Nanobody variants against Methylacidiphilum RuvC

Target, the crossover junction endodeoxyribonuclease RuvC from Methylacidiphilum: MNKPIRILGIDPAIRKMGYGIVESNGDSVQLISYGVINGNGNDQVRRLRQLYDGLFEIVQKYVPEQVAMESVIFVQNRKTAIDMGAARGVALLLFSLKDLPVFEYSPRTVKIAATGRGSARKEQVSFMVRAILSLNYSPPADAADALAVALAHVHNLWNVRKGYDFIS

Starting nanobody (VHH): QWQLVESGGGLVQAGGSLRLSCTASGFTLSSFHVGWYRQTAGNEREWVAFITIGDSTNYADSVKGRFTISRDNAKNTVYLQMNSLKPEDTAVYYCATYGPGRVQPSSWGQGTPVTVSS

Predicted structure:
């Protein structure tokens, strides 16, 4: 029986960064915590500091062992891409400073892990996240997205341990 | 000991209806989330409909409004009512159970074939 690993899932964004924390041995999963870190105010520098400090507190409090993030595939809006890159950079810097390994998953992979379909809608992904984690109420959308990323990582752990590619 | 058996598949003309059953023996199905999946040759199993332990439901877009998932705990069975069937619905249909906190199904049935002719 494998020792559970504590996983931090992250959905980086400049104004709201979703996070979700689960424990899993790759087969079963238990919810530990979730939430949203807000980067408020008009000043990008201060927003990034708030995101860093909030994420630092989460890492310090919950002591995750591995991090899962959604990879960036395509962002049409240049400002959104720059803001996303800045938020991601802040998160990655923190994880590097804490020697936390980071695993990235495409949006399609996250949807397949949650629902079996790469074209699933956000609502369907959130539904499956709530079902899998036995949530009695809906988490904030950004937290639900971060939890979905964490669950995609749990699926990866399961597939590696079993030597089985469930998708193939 | 623990078994999950699908039934109710068959050949039906487009526009017709079928009701699939997923019956558990050896364990209590009401303690599990249940999903219906389907698979065509050479493709991955596709999520079709899902019902939680608390009876919340969700459907793939391709079947929403035509398919209904339901439970009958007295019969230890979950149903998939399939109406307005299309040739695209032709597949082997499987039910699967999810224990609380599982990211993968705990068990699968053997499948029941459905063929929709035009």
């Amino acid at each position: 029986m494998n020792k559970p690993i504590r996983i931090l899932g992250i959905d980086p964004a400049i104004r709201k960064m979703g996070y979700g924390i689960v424990e899993s041995n790759g087969d079963s999963v238990q919810l530990i915590s979730y939430g949203v870190i807000n980067g408020n105010g008009n000043d990008q520098v201060r927003r990034l500091r708030q995101l860093y400090d909030g994420l630092f507190e989460i890492v310090q409090k919950y002591v995750p062992e591995q991090v899962a993030m959604e990879s960036v595939i395509f962002v049409q809006n240049r400002k959104t891409a720059i803001d996303m890159g800045a938020a991601r950079g802040v998160a990655l810097l923190l994880f590097s400073l804490k020697d936390l390994p980071v695993f990235e998953y495409s949006p399609r992979t996250v949807k397949i892990a949650a629902t079996g379909r790469g074209s699933a809608r956000k609502e369907q992904v959130s539904f499956m996240v709530r079902a899998i984690l036995s949530l009695n109420y809906s988490p904030p959308a950004d937290a639900a997205d971060a939890l979905a990323v964490a669950l995609a990582h749990v699926h990866n752990l399961w597939n590696v341990r079993k030597g089985y590619d469930f998708i193939s | 000991q623990w078994q999950l058996v699908e039934s109710g598949g068959g050949l039906v003309q487009a526009g017709g209806s079928l009701r699939l059953s997923c019956t558990a023996s050896g364990f209590t199905l009401s303690s599990f989330h249940v999903g219906w999946y389907r698979q065509t040759a050479g493709n991955e199993r596709e999520w079709v409909a899902f019902i939680t332990i608390g009876d919340s439901t969700n459907y793939a877009d391709s079947v929403k409004g035509r398919f209904t998932i339901s439970r009958d705990n007295a019969k230890n069975t979950v149903y998939l009512q399939m109406n307005s069937l299309k040739p695209e619905d032709t597949a082997v249909y499987y039910c699967a159970t999810y224990g609380p906190g599982r990211v993968q199904p705990s068990s699968w049935g053997q499948g029941t074939p459905v063929t929709v002719s035009s």

Residues are numbered sequentially along each chain, not by an antibody scheme. Nothing was measured: all structures and effects on binding were predicted by a model.

The site was largely helical. The binder's CDR2 and nearby framework lay against target Gln124, Phe127 and Met128, with CDR1 at Ala131 of the same helix. Binder Glu46 and Asp61 met the target's loop residues Arg117 and Arg121. CDR3 reached target Asp27 to Val29, Ile132, and a helix bearing Val154, His155 and Trp158. Each variant was made from the current lead, initially the starting design, and compared with it.

1. Ser56→Arg + Asn58→Val. Both positions lay in CDR2, where Ser56 grazed target Phe127 and Asn58 rested against it. The modelled interface deteriorated sharply, and the variant was dropped. With no reliable placement of the binder, there were no new contacts to read. A long, charged arginine beside the ring or the loss of the asparagine amide could have been responsible, but the edits were not separated.

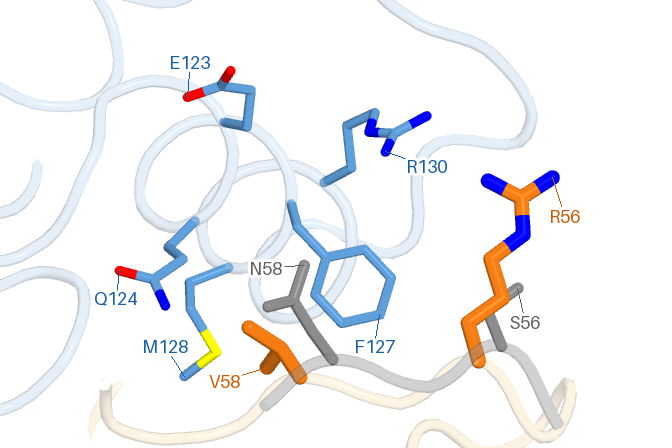
Ser56→Arg + Asn58→Val near target Glu123, Gln124 and Phe127, with old side chains in gray, new ones in orange and target residues in blue. In every panel, a dashed line is a polar contact in that particular model; the text counts only contacts that most of the models share.

2. Thr57→Val. This CDR2 threonine made only glancing contact with target Phe127. The modelled interface was essentially unchanged, so the current lead stood. Valine met the ring just as lightly, while binder Ser56 settled against it. Valine has threonine's shape with a methyl in place of the hydroxyl, which suggested that the hydroxyl contributed little.

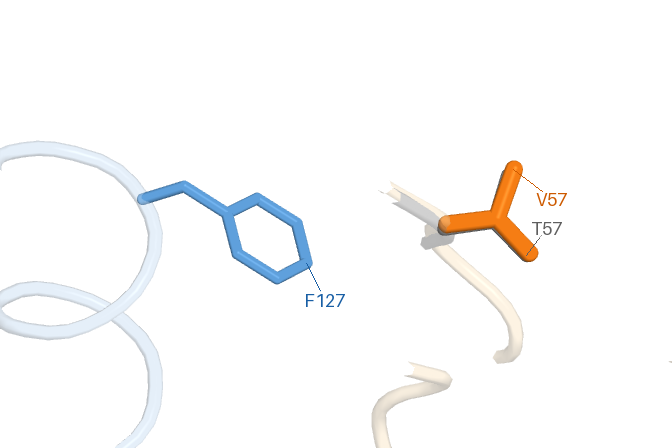
Thr57→Val beside target Phe127.

3. His33→Asn + Arg102→Ser. In CDR1, His33 lay against target Ala131 and hydrogen-bonded to its backbone. In CDR3, Arg102 ran along target Asp27 and Ser28, forming a salt bridge with the aspartate. Together the edits made the modelled interface deteriorate, and neither was kept. Asn33 only brushed Ala131, and Ser102 was left in faint contact with target Asp27 and Ile132. The shorter side chains probably lacked the reach of the originals, and serine had no charge for the salt bridge; either loss could have mattered.

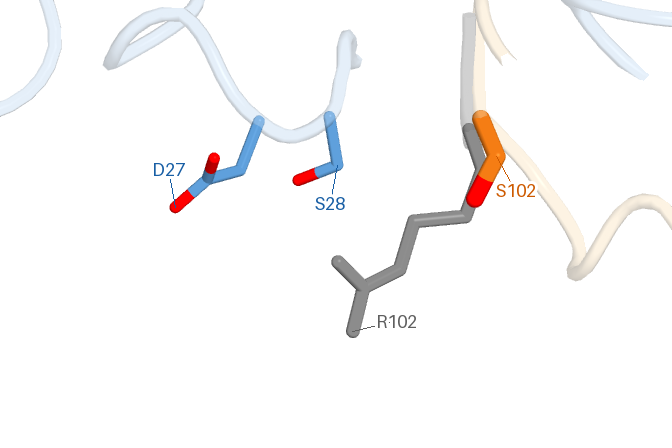
Arg102→Ser with target Asp27 and Ser28.

4. His33→Glu + Phe50→Tyr. His33 held its hydrogen bond to the backbone of target Ala131, and Phe50 of CDR2 sat against target Phe127 and Met128. A large deterioration of the modelled interface followed, and the pair was discarded. No dependable binding geometry emerged. Charged glutamate cannot donate a hydrogen bond as histidine can, and tyrosine brings a hydroxyl to a nonpolar patch, so both were plausible causes.

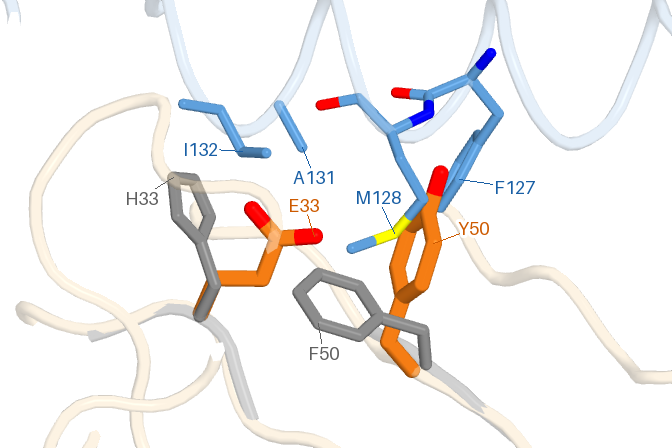
His33→Glu + Phe50→Tyr, overlaid on the current lead's pose, with target Phe127, Met128 and Ala131.

5. Phe50→Tyr + Pro100→Arg. Phe50 covered target Phe127 and Met128, whereas Pro100 of CDR3 only skimmed target Ile132 and Ser134. The modelled interface deteriorated severely, leaving the current lead in place. The model could not position the binder with confidence. Suspicion fell on the tyrosine shared with variant 4, although removing a proline could also have loosened CDR3.

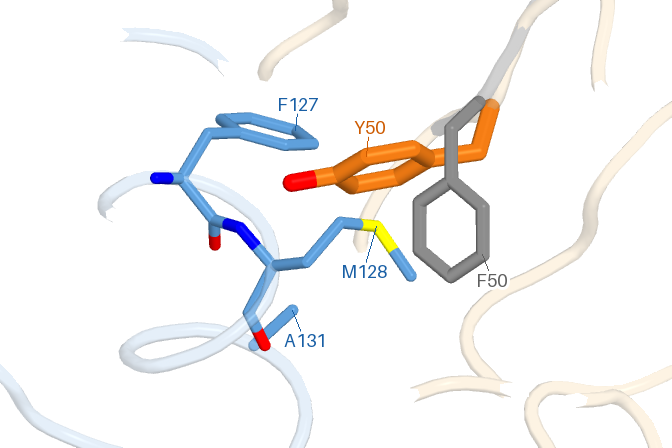
Phe50→Tyr, overlaid on the current lead's pose, near target Phe127, Met128 and Ala131.

6. Tyr98→Trp. This CDR3 tyrosine had no consistent contact with the target. The modelled interface improved, and the variant became the current lead. Trp98 packed against target Met128 and Ile132. Its larger indole ring probably reached hydrophobic surface that tyrosine had left uncovered, extending the patch engaged by binder Phe50.

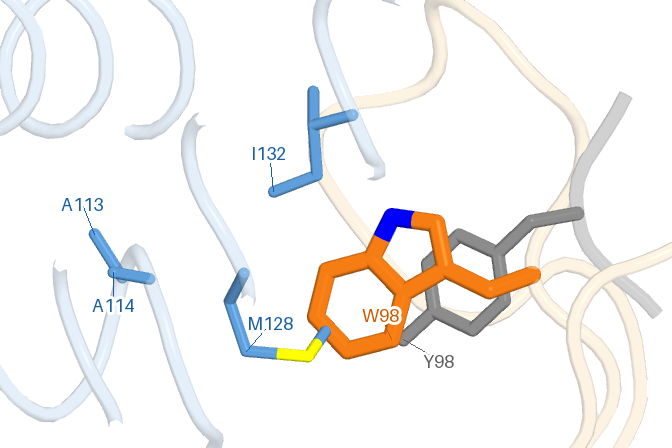
Tyr98→Trp with target Ala113, Ala114, Met128 and Ile132.

7. Phe50→Asn + Arg102→Lys. Phe50 lay on target Phe127 and Met128. Arg102 now engaged target Asp27 through packing, a salt bridge and a hydrogen bond to its backbone. The result was a much poorer modelled interface, and the edits were set aside. No trustworthy pose was found. Since lysine kept the positive charge, exchanging an aromatic ring for a small polar amide seemed the likelier cause, though lysine also lacks arginine's spread of hydrogen-bond donors.

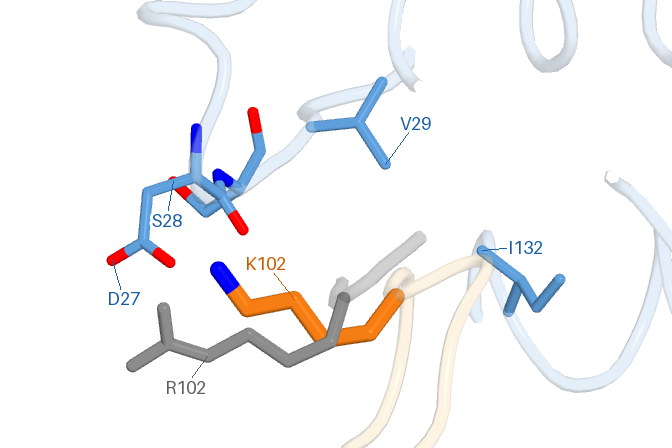
Arg102→Lys, overlaid on the current lead's pose, beside target Asp27, Ser28 and Val29.

8. Gln104→Tyr. In CDR3, Gln104 hydrogen-bonded to target His155 and leaned on both His155 and Trp158. The modelled interface held about level, and the edit was not carried forward. Tyr104 made only marginal contact with target Asp27 and His155, while binder Asn58 gained a hydrogen bond to target Glu123. Either the glutamine's contacts were worth little or the gain elsewhere offset their loss.

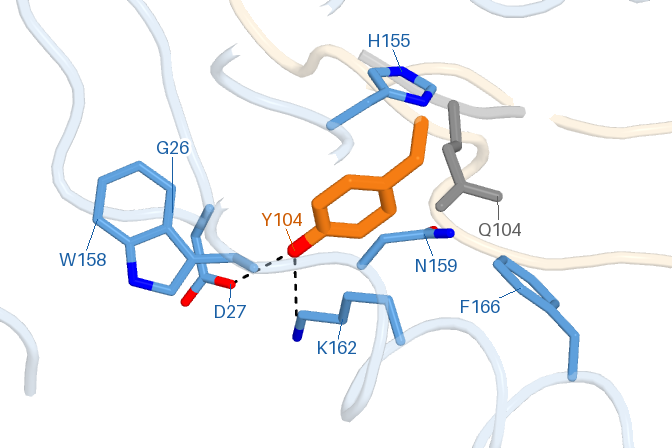
Gln104→Tyr near target Asp27, His155 and Trp158.

9. Phe50→Tyr. The ring that rested on target Phe127 and Met128 was edited alone. The modelled interface deteriorated steeply, and phenylalanine was retained. One added hydroxyl was enough to leave the binder without a credible placement. The likely reason was a snug, nonpolar environment with neither room nor a hydrogen-bond partner for that group. This edit could have accounted for variants 4 and 5, leaving the effects of their other edits unknown.

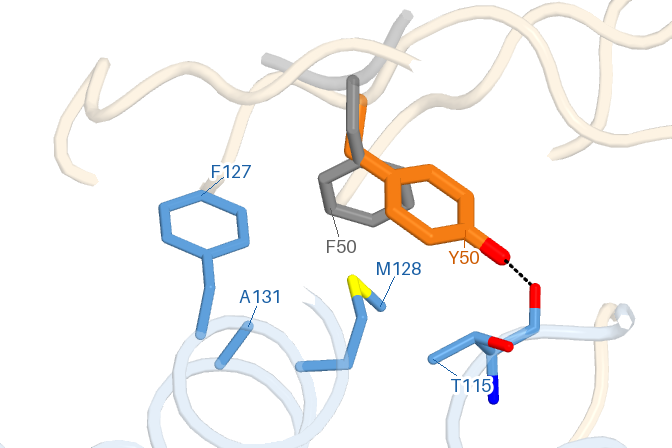
Phe50→Tyr among target Thr115, Phe127, Met128 and Ala131.

10. Asn58→Ser + Arg102→Ile. Asn58 lay against target Phe127, and Arg102 was salt-bridged and hydrogen-bonded to target Asp27. Deterioration of the modelled interface was severe, so the current lead stayed. The predicted arrangement was too uncertain to interpret. Serine may have covered less of Phe127, and isoleucine could offer Asp27 no charge, but their shares could not be told apart.

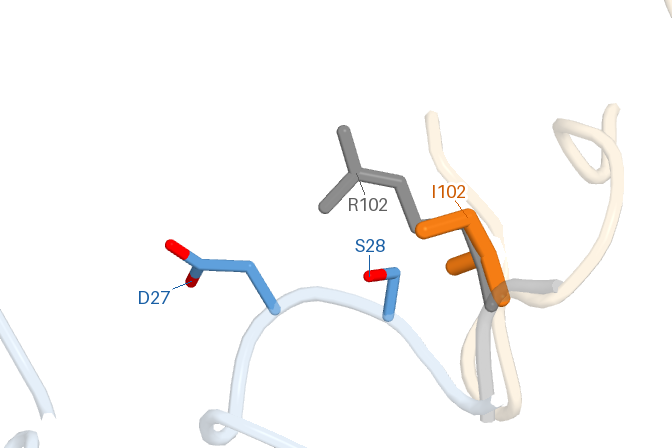
Arg102→Ile next to target Asp27 and Ser28.

11. Gly99→Arg + Gly101→Asn. Of these CDR3 glycines, Gly99 had no lasting target contact, while Gly101 formed backbone-to-backbone hydrogen bonds with target Val29 and Ile132. This pair improved the modelled interface, and both edits entered the current lead. Asn101 kept those bonds and added others, to the Val29 backbone and to target Ser134. Nearby, binder Gln104 gained a hydrogen bond to target Trp158, and binder Val103 lost its packing against Val29. The new amide was a plausible source of the gain, but it was not tested alone. Arg99 found no steady partner on the target, so contacts did not explain any part it played.

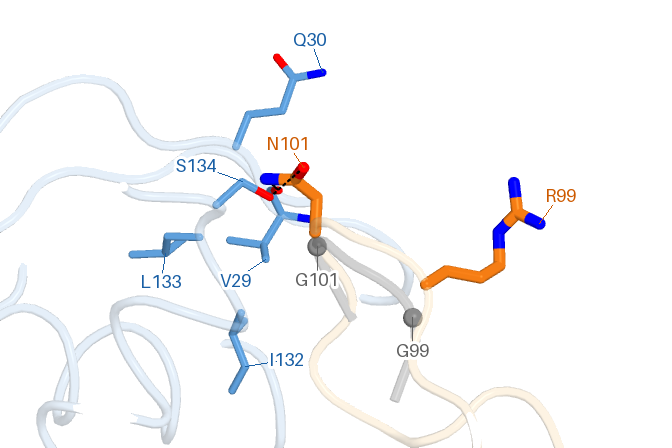
Gly99→Arg + Gly101→Asn with target Val29, Gln30, Ile132 and Ser134.

12. Phe50→Tyr + Pro100→Leu. Phe50 still sat on target Phe127 and Met128, and Pro100 lightly touched target Ile132 and Ser134. The modelled interface deteriorated greatly, and the variant was rejected. The binder had no well-defined position. As in variant 9, the hydroxyl was probably sufficient, so little could be inferred about the leucine.

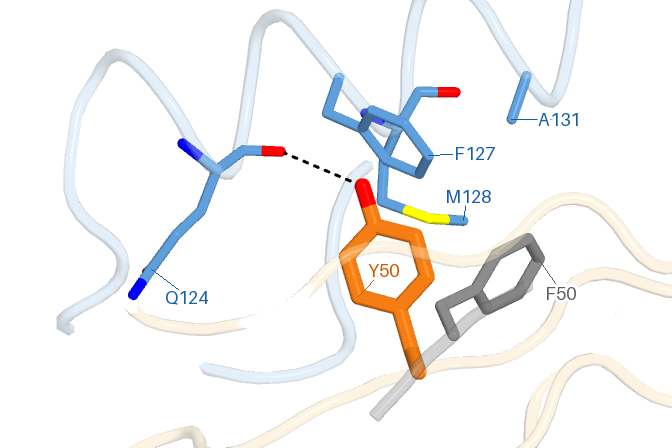
Phe50→Tyr beside target Gln124, Phe127 and Met128.

13. Phe50→Arg + Arg102→Asn. Phe50 contacted target Phe127 and Met128, while Arg102 in this lead rested on target Ser28. The edits brought a major deterioration of the modelled interface and were dropped. No convincing complex was predicted. A flexible, charged side chain probably suited the nonpolar patch poorly, in keeping with the tyrosine and asparagine variants at position 50, although Asn102 may have added to the loss.

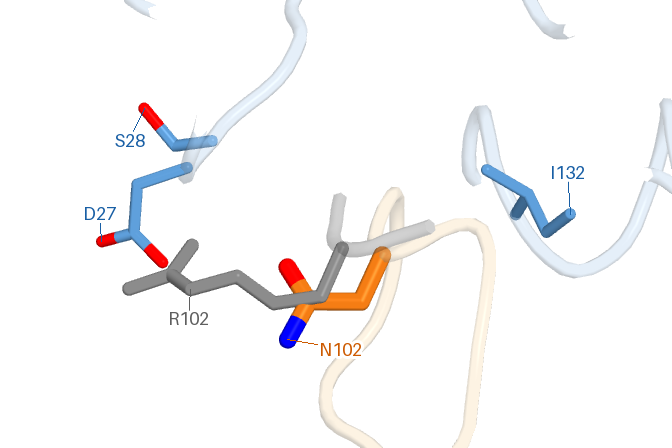
Arg102→Asn, overlaid on the current lead's pose, with target Asp27, Ser28 and Ile132.

14. Thr57→Val + Tyr59→His. In CDR2, Thr57 grazed target Phe127, and the backbone of Tyr59 hydrogen-bonded to target Gln124. There was no appreciable change in the modelled interface, and the current lead was kept. Both contacts persisted, and binder Ser56 again closed onto Phe127. Position 59 probably tolerated histidine because its bond came from the main chain.

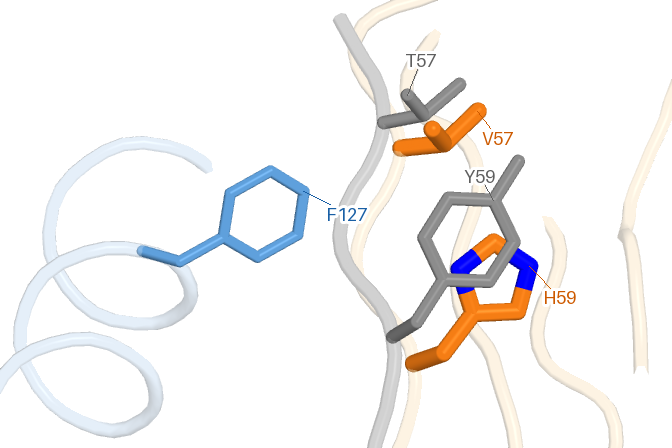
Thr57→Val + Tyr59→His near target Phe127.

15. Trp98→Arg + Arg102→Tyr. Trp98 lay across target Met128 and Ile132, and Arg102 against target Ser28. The modelled interface deteriorated, and neither edit was adopted. Tyr102 packed against target Asp27 and Ser28, but Arg98 scarcely met Met128 and Ile132. Binder Trp47 also lost its packing with Met128, and binder Gln104 its hydrogen bond to target Trp158. Reduced hydrophobic cover was the likely cause, consistent with variant 6, though a cost from the tyrosine could not be excluded.

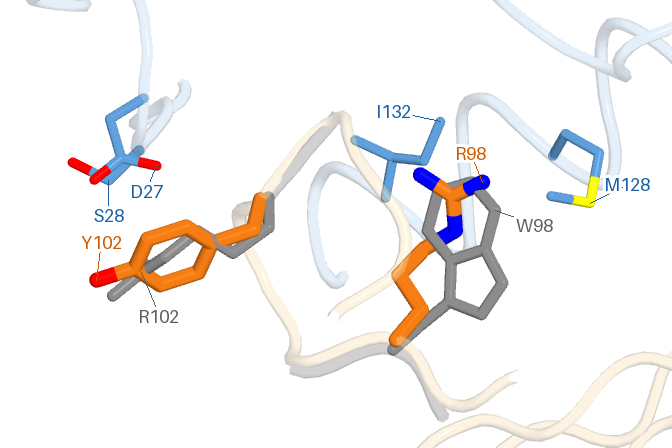
Trp98→Arg + Arg102→Tyr with target Asp27, Ser28, Met128 and Ile132.

16. Val103→Ile + Gln104→Thr. Val103 of CDR3 sat against target Val154 and His155, while Gln104 touched and hydrogen-bonded to target Trp158. An improvement in the modelled interface made this variant the current lead. Ile103 kept the valine's contacts and also reached target Asp27, Val29 and Trp158. Its backbone hydrogen-bonded to the Asp27 backbone and to His155. Thr104 only brushed the target, and binder Asn101 gained packing against target Gln30. The extra carbon of isoleucine may have filled the space better, and the shorter threonine may have let the loop settle closer; the gain belonged to the pair.

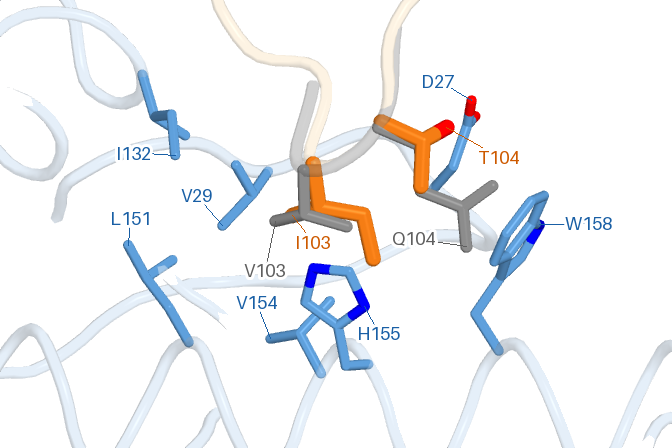
Val103→Ile + Gln104→Thr among target Asp27, Val29, Val154, His155 and Trp158.

The best design overall was variant 16, carrying Tyr98→Trp + Gly99→Arg + Gly101→Asn + Val103→Ile + Gln104→Thr, all in CDR3. Its modelled interface was far better than the starting one and was predicted with confidence.

Final sequence: QWQLVESGGGLVQAGGSLRLSCTASGFTLSSFHVGWYRQTAGNEREWVAFITIGDSTNYADSVKGRFTISRDNAKNTVYLQMNSLKPEDTAVYYCATWRPNRITPSSWGQGTPVTVSS

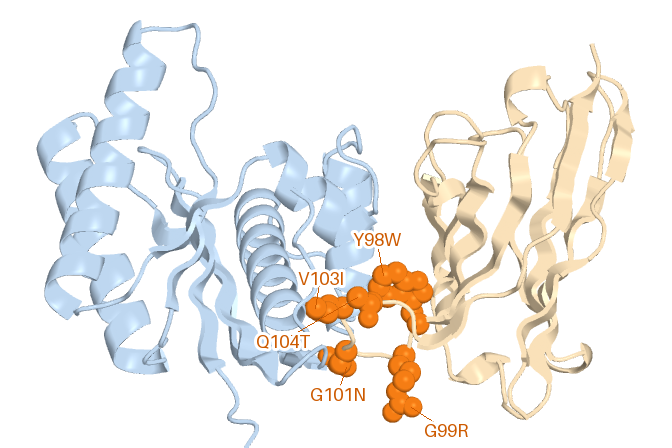
The whole final complex, with the target in pale blue, the binder in pale orange and side chains that differ from the start as orange spheres.

The predictions favored a binder that covered the target's hydrophobic helix face with aromatic side chains: phenylalanine at position 50 against target Phe127 and Met128, and tryptophan at 98 against target Met128 and Ile132. Single edits supported both choices. On the evidence of paired edits, they also favored asparagine at 101, hydrogen-bonding to target Val29 and Ser134, and isoleucine at 103, lying between target Val29 and the His155 helix. The backbone at both positions supplied further hydrogen bonds.

Around this core, the best design kept binder His33 at the backbone of target Ala131 and binder Asn58 at target Glu123 and Phe127. Charges were matched, with binder Arg102 opposite target Asp27, and binder Glu46 and Asp61, never edited, opposite target Arg117 and Arg121. Every variant that replaced His33, Asn58 or Arg102 fared worse, but each carried a second edit, so the case for keeping them was only suggestive. Positions 57, 59 and 104 accepted the substitutions tried. The predictions argued against giving up the large ring at 98 and, above all, against added polarity at 50, even a single hydroxyl.